The target is a mollusc protein containing a CTCK (C-terminal cystine knot-like) domain, and the sequence used here may be just one domain of it. The site of interest lies mostly on its strands, with a few loop residues alongside, and mixes aromatic, aliphatic and basic side chains.

Target sequence: MVYRQMENGLIFVWTMFYIGFVTVETVKRENRCMRHYFVTTIKHPSKECDSKNVLMSRCEGHCRKSKTEPEISFSPVLYTPFRYTCQCCRQSLSIMKAVRLQCKDDNFVYATYRYILRCGCHHCHNKW

The starting design is a 63-residue minibinder: DDDDDGKKGNEPIDVLANLPDLSDGQMAQVARLIKEAYKNDKDPAKAEKKIEKIAEEIAKQLQ

Predicted structure:
């Protein structure tokens, strides 16, 4: 009885170890910059209006790793000793969409947002 | 910046961008299907294709 239970325990540990290795290997190629669909709820922050679920999209994922390279100068002064390359996962094409929310007393409000059609890797810029 | 792709006007229209108004219950089901697609496929491009097929089926049923 004891002999058999020790073997079952080893099999269980070996299986969990194997599963862990397989899952780590498969993650690398799914992280590319791509468009992702999602549904979110739009609700007015202060007015008493009905909420509405809408389909939206976002850009997420990795671009190329940033790099820093030495700069070469043929002058006695090297003002910028390095150059830096950075790319961000950003929208390249979007359209404007609007949704109407019903409010009290036969009132309504419009909410507007950008719907992303295409994502890509572009130079990083300071955000707002 | 919205007008920069005139030569690429041959690209297919995004079915999900023109999805008809769904009820709150239908949209909740769509949200569940989207989450499952990304959860089940580690490749986001494959998950996106599955979601687009779902949207095409919904659009057919409503037309």
């Amino acid at each position: 009885m004891v002999y058999r239970q020790m073997e079952n325990g080893l099999i269980f540990v070996w299986t969990m170890f194997y599963i862990g290795f397989v899952t780590v290997e498969t993650v690398k190629r799914e992280n590319r910059c791509m468009r992702h669909y999602f549904v979110t709820t739009i609700k007015h922050p202060s007015k008493e209006c009905d909420s509405k679920n809408v389909l939206m999209s976002r850009c997420e994922g990795h671009c190329r790793k940033s790099k820093t390279e030495p700069e070469i100068s043929f002058s006695p002064v090297l003002y910028t000793p390095f150059r830096y390359t950075c790319q961000c996962c950003r929208q390249s094409l979007s359209i404007m969409k609007a949704v109407r929310l019903q409010c009290k007393d036969d009132n309504f409000v419009y909410a507007t947002y950008r719907y992303i059609l295409r994502c890509g890797c572009h130079h990083c810029h300071n955000k707002w | 910046d919205d007008d920069d792709d005139g030569k690429k006007g041959n690209e297919p229209i995004d079915v999900l961008a023109n999805l008809p108004d769904l009820s709150d219950g239908q949209m909740a089901q769509v949200a569940r299907l989207i989450k499952e697609a990304y959860k089940n496929d580690k490749d986001p491009a494959k998950a996106e294709k599955k979601i687009e097929k779902i949207a095409e089926e919904i659009a057919k049923q409503l037309q």

All structures and binding outcomes here are computed predictions, and none has been measured at the bench. Each design is made from the best one so far, called the working design, and compared with it. That is initially the starting design, which cannot be placed on the target with confidence.

The first design is M27F+D43E+P44L+E48D, spanning helix 2, the following loop and helix 3. None of the original residues has a known partner on the target. The result is a predicted loss. Placement stays uncertain, so contacts offer no explanation.

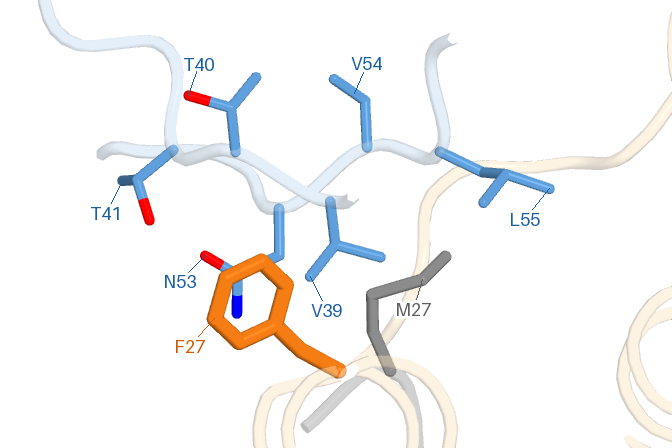
M27F near target V39, N53, V54 and L55, with the old side chain gray, the new one orange and target residues blue. In every panel, a dashed line is a polar contact in that particular model; the text goes by what most predictions agree on, which may be fewer bonds.

M27Y+A31H replaces a flexible methionine and a small alanine in helix 2, neither with established contacts. This too is a predicted loss. Both new side chains are rings with polar groups, but without a reliable complex there is no telling whether size or polarity matters.

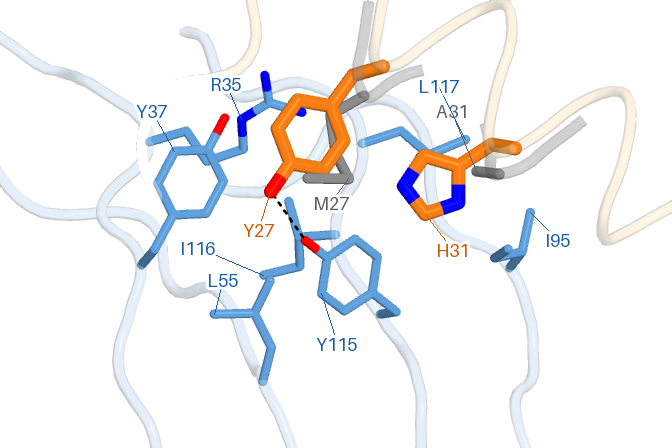
M27Y+A31H near target R35, Y37, L55 and Y115, with the old binder laid onto the new pose.

D4S+L16V+Y38F+E48Q alters all three helices and the long loop after helix 1, again with no known contacts to start from. A predicted loss follows. Removing two negative charges, shortening a leucine and dropping a hydroxyl leaves the binder unplaced and the cause unknown.

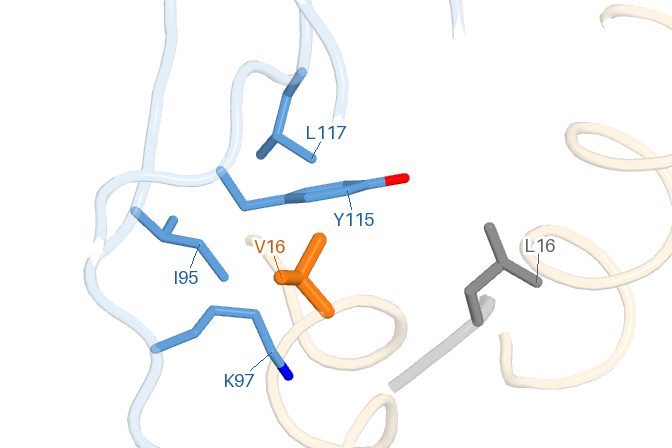
L16V near target I95, K97, Y115 and L117, with the old binder laid onto the new pose.

D2Q+D4S neutralizes two aspartates at the acidic N-terminus, neither with a defined partner. Predicted binding is essentially unchanged. The complex remains uncertain, and the starting design stays in place.

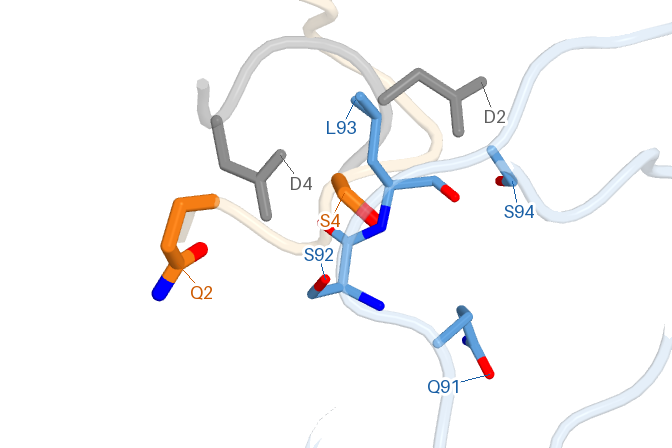
D2Q+D4S near target Q91, S92, L93 and S94, with the old binder laid onto the new pose.

A17M+M27L enlarges a loop alanine and puts a branched side chain in helix 2, both at positions without reliable contacts. The pair brings a predicted loss, and there is still no dependable structure to account for it.

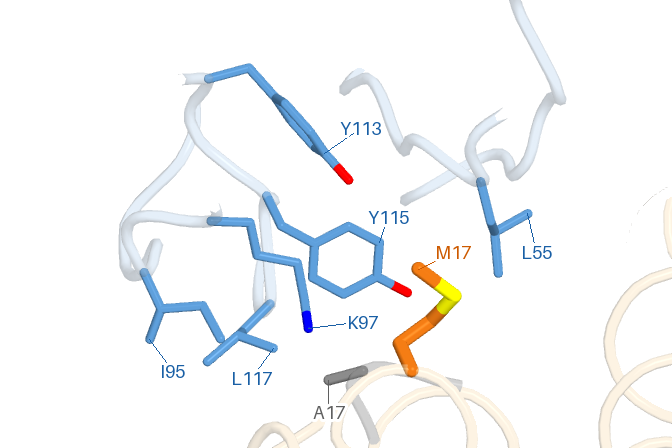
A17M near target I95, K97, Y113, Y115 and L117.

P44V+E48N replaces a proline and a glutamate early in helix 3, whose partners are likewise unknown. The outcome is a large predicted gain, and this becomes the working design. The binder now has a defined position. Its V44 rests against target M34 and H36, while its N48 hydrogen-bonds to the backbone of target R35 and lies against target Y37.

Valine offers a compact nonpolar surface, and asparagine has a neutral amide suited to the edge of a strand. The earlier leucine and aspartate at these positions, tried with other substitutions, produced no such placement. Shape and hydrogen bonding may both matter, but neither substitution can be credited alone.

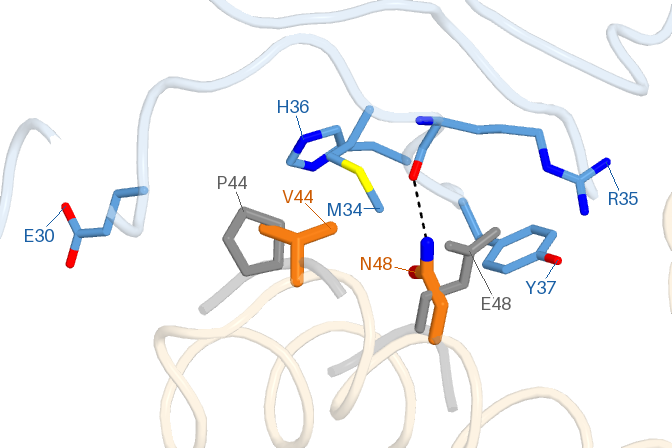
P44V+E48N beside target M34, R35, H36 and Y37.

E11Q+N48S changes a loop glutamate that only grazes target R118, along with the asparagine bonded to the target backbone. It gives a predicted loss. Binder Q11 has no lasting contact, and S48 merely brushes target R35 and Y37. The binder shifts, and its E52 loses a salt bridge to target R35. Serine is probably too short to replace the amide, though the charge removed at position 11 may also count.

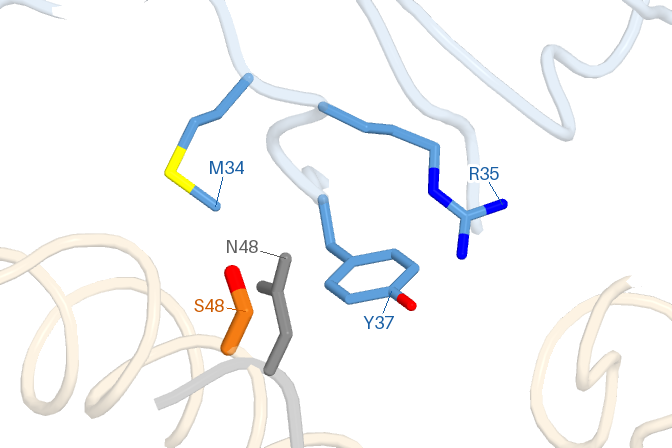
N48S beside target M34, R35 and Y37.

D3E+K7L alters two helix 1 residues that make no consistent contact with the target. There is no appreciable predicted change, so the working design stands. The binder moves and its L7 settles against target M34 and R118, while E3 stays free. An added hydrophobic contact does not necessarily improve the whole interface.

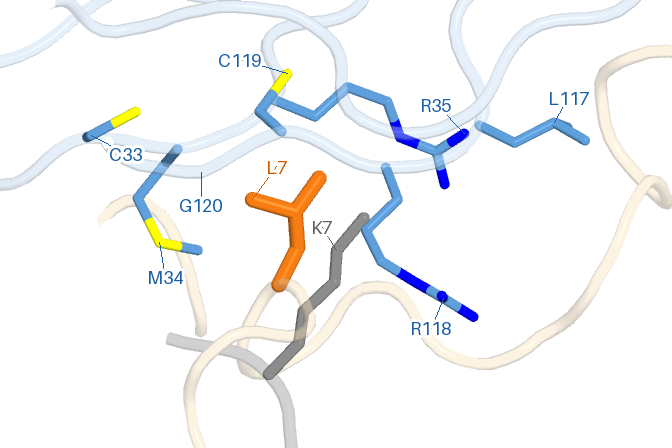
K7L near target M34, R35, R118 and C119.

A17R+K42Q changes two loop residues. Binder A17 hydrogen-bonds through its backbone to target K97 and touches target Y115, while binder K42 lies against target E30. The design shows a predicted loss. In a shifted pose, R17 keeps the alanine's contacts and adds target L117, Q42 meets target R29, and binder D14 gains a hydrogen bond to target Y115. These contacts do not explain the loss, though a positive charge near target K97, or the removal of one near target E30, could be unfavorable.

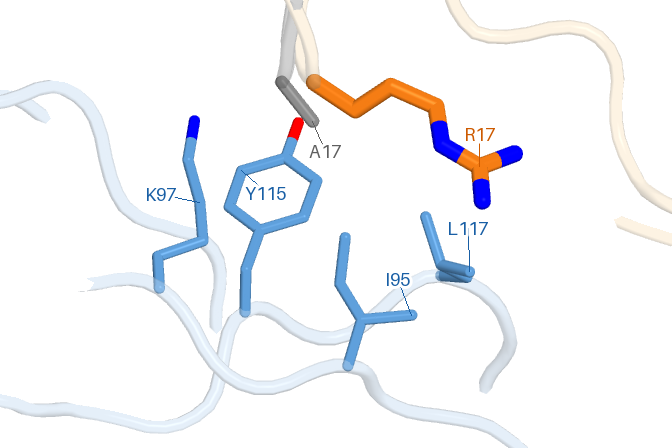
A17R beside target I95, K97, Y115 and L117.

In D4E+Y38V, the old aspartate only skims target H62, C63, R64 and C121. The tyrosine, in helix 2, leans on target H36 and hydrogen-bonds to the backbone of target Y37. A large predicted loss results, and the binder can no longer be placed reliably. Y38V is the likelier cause, since valine has neither the ring's reach nor its hydroxyl.

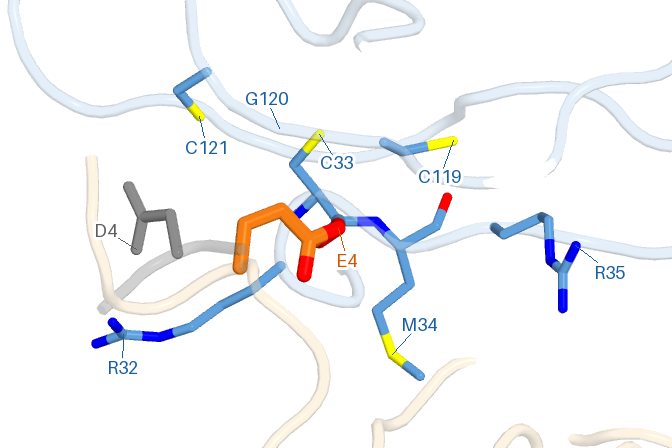
D4E near target R32, C33, C119 and C121.

K7E+V15P+A45R+E56K changes helix 1, the long loop and helix 3. Binder A45 lightly touches target R32 and M34, and the other three have no regular partner. Together they deliver a predicted gain and are carried forward. Binder R45 now lies against target M34, E7 grazes target R118, P15 grazes target R35 and Y37, and K56 remains free.

The pose adjusts, bringing binder I13 onto target L93 and binder D14 onto target R35 and Y37. Proline may stiffen the loop in a useful shape, and glutamate suits the basic surroundings, but the individual effects cannot be separated.

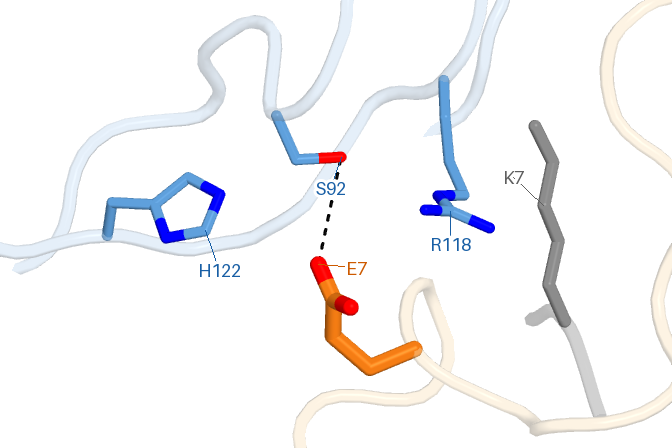
K7E near target S92, R118 and H122, with the old binder laid onto the new pose.

E7L+L19Q replaces two residues at the fringe of the interface, E7 by target R118 and L19 by target L55. The predicted loss is large. Binder L7 still grazes R118, but Q19 loses touch with the target. Although binder A17 picks up target Y115, I13 leaves target L93 and D14 no longer rests on target Y115 and L117. Leucine at position 7 was tolerated earlier, in place of lysine, so L19 may help support the loop. The lost negative charge could contribute too.

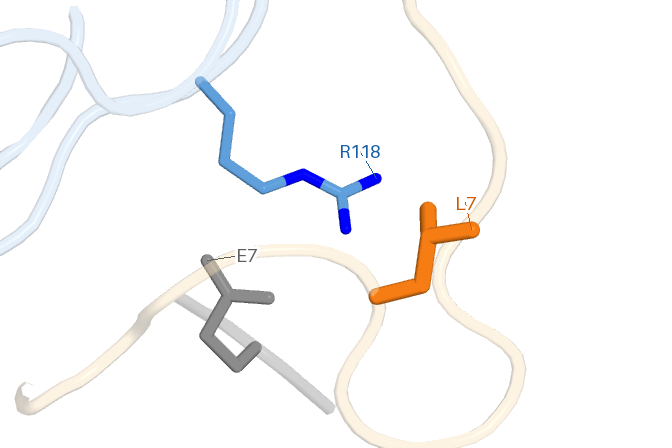
E7L near target R118, with the old binder laid onto the new pose.

D4G+L16I+I34T+V44I changes one free residue, D4, and three at the interface. Binder L16 contacts target Y37 and L55, I34 contacts target Y37 and F38, and V44 contacts target M34 and H36. The combination is a predicted loss. Binder I16 and I44 keep those partners and G4 skims the target around C119, but T34 no longer reaches target F38, and D14 comes off target Y37. A smaller, polar threonine probably covers the aromatic patch less well.

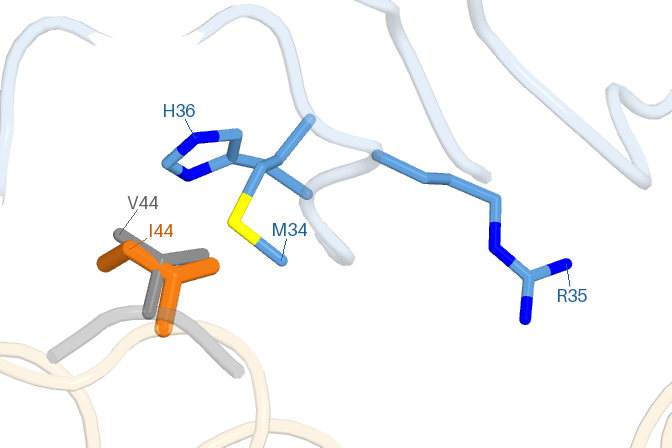
V44I beside target M34, R35 and H36.

D5K+L16I reverses the charge of a helix 1 aspartate that forms a salt bridge with target R32, and again changes the leucine lying on target Y37 and L55. Here too there is a predicted loss. Binder K5 finds no partner, as expected for a lysine near an arginine. I16 keeps its contacts and A17 gains target Y115, but binder I13, D14 and I34 lose target L93, Y37 and F38, respectively. Both designs containing L16I separate D14 from target Y37, hinting that isoleucine's branching disturbs the loop.

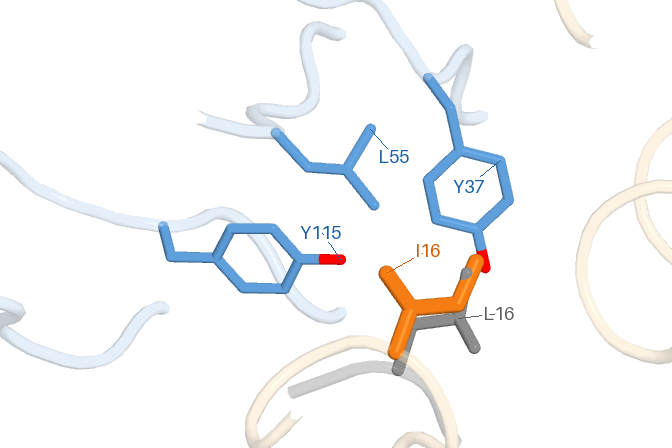
L16I beside target Y37, L55 and Y115.

D41E+L62N lengthens an acidic residue in the loop after helix 2 and makes the end of helix 3 more polar. Neither old residue has a steady contact with the target. This yields a predicted gain and becomes the working design. The new residues do not engage the target either. Binder A17 gains contact with target Y115, but it also did so in designs that fared worse, so the contacts leave this gain unexplained.

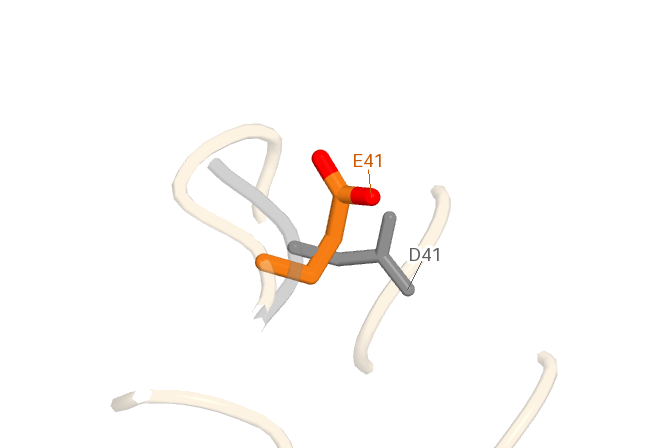
D41E, with no target residue close enough to be drawn.

I34H+I51V changes isoleucines in helices 2 and 3 that both lie against target Y37, with I34 also reaching target F38. The design suffers a large predicted loss, and its placement becomes uncertain. Histidine is more polar and valine shorter, so the pair probably weakens the nonpolar cover over the tyrosine and perhaps the binder's own core. That reading also fits the loss in the design containing I34T.

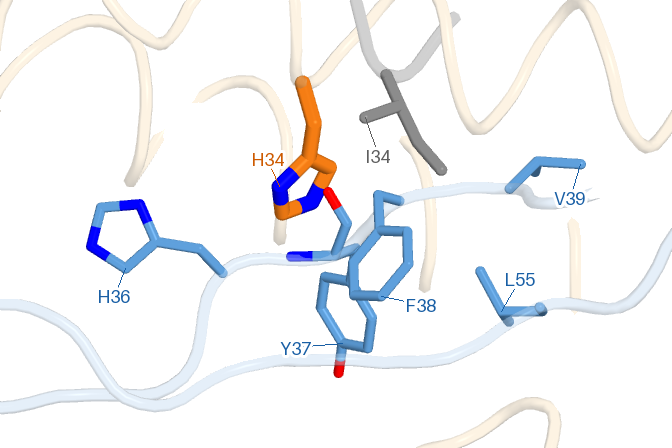
I34H near target H36, Y37, F38 and V39, with the variant laid onto the earlier design's pose.

D5S+E11D+I13A+L19V shortens four side chains. By now binder E11 is deeply engaged: it touches target M34, forms a salt bridge with target R35, hydrogen-bonds to the backbones of target R35 and C119, and bonds through its own backbone to target R118. Binder I13 rests on target L93 and L117, while D5 and L19 just reach target R32 and L55.

The result is a predicted loss. None of the replacements keeps a stable contact, the binder shifts, and its P12 and D14 lose hydrogen bonds to target R35 and Y37. Aspartate preserves the charge at position 11, so reach probably matters here, though the other truncations may share the blame.

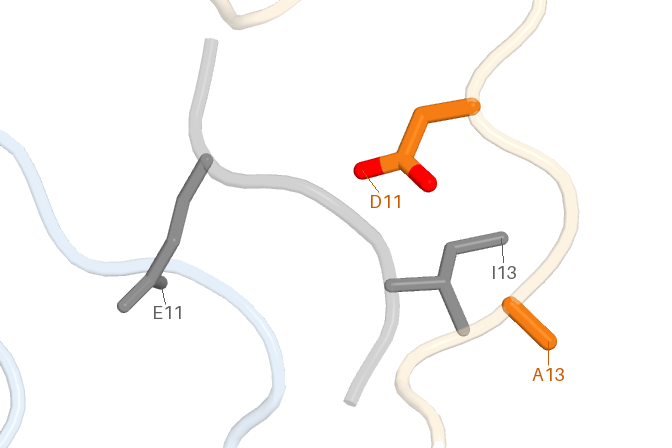
E11D+I13A, with the old binder laid onto the new pose and no target residue close enough to be drawn.

E11Y+A17D+D43E+R45Y changes that same well-connected glutamate. It also replaces A17, which contacts target K97 and Y115, D43, which brushes target N31, and R45, which lies on target M34. A large predicted loss follows. Binder D17 and Y45 retain the old contacts, D17 adds target L117, and E43 is free. In the shifted pose, Y11 sits on target L93 and L117, binder I13 loses both, and P12 loses its bond to target R35. Tyrosine seems to give up the glutamate's polar network while taking the isoleucine's place.

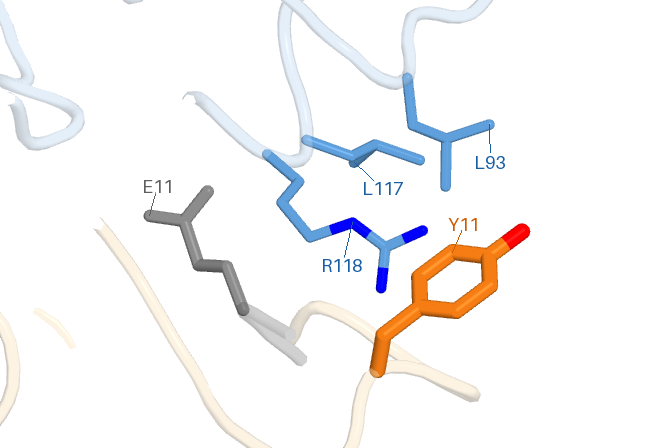
E11Y beside target L93, L117 and R118, with the old binder laid onto the new pose.

The best design overall is the one completed by D41E+L62N, which carries K7E+V15P+D41E+P44V+A45R+E48N+E56K+L62N. It is a large predicted gain over the start, with a confidently modelled interface.

Its sequence is: DDDDDGEKGNEPIDPLANLPDLSDGQMAQVARLIKEAYKNEKDVRKANKKIEKIAKEIAKQNQ

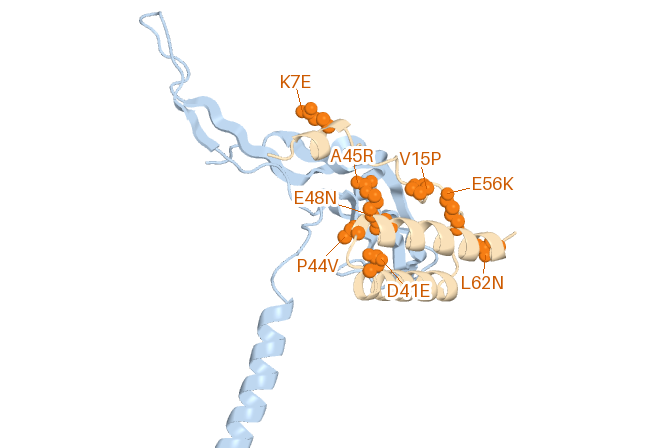
The whole final complex, with the target pale blue, the binder pale orange and side chains that differ from the start as orange spheres.

For this target, the predictions favor a binder that grips the strand from target M34 to V39 with both helices and a loop. On the binder's helix 3, they favor a compact nonpolar valine at 44 against target M34 and H36, asparagine at 48 for the backbone of target R35, and glutamate at 52 for the side chains of target R35 and Y37. Nonpolar residues at binder positions 16, 34 and 51 surround target Y37, and tyrosine at 38 bonds to its backbone. Binder M27 and A31 extend the cover to target V39.

In the binder's long loop, the predictions favor a full-length glutamate at 11 for target R35 and the nearby backbone, isoleucine at 13 for target L93 and L117, and aspartate at 14 to hydrogen-bond with target Y37 and Y115. Alanine suffices at 17, where the backbone makes the bond to target K97.

Because substitutions were always made in groups, each preference is an inference. The predictions argue against shortening binder residues 11, 13, 38 or 48, making 19 or 34 polar, putting an aromatic ring at 11, and placing positive charge near target R32. They also favor judging a substitution by the whole interface, since a new contact can come at the cost of those its neighbors make.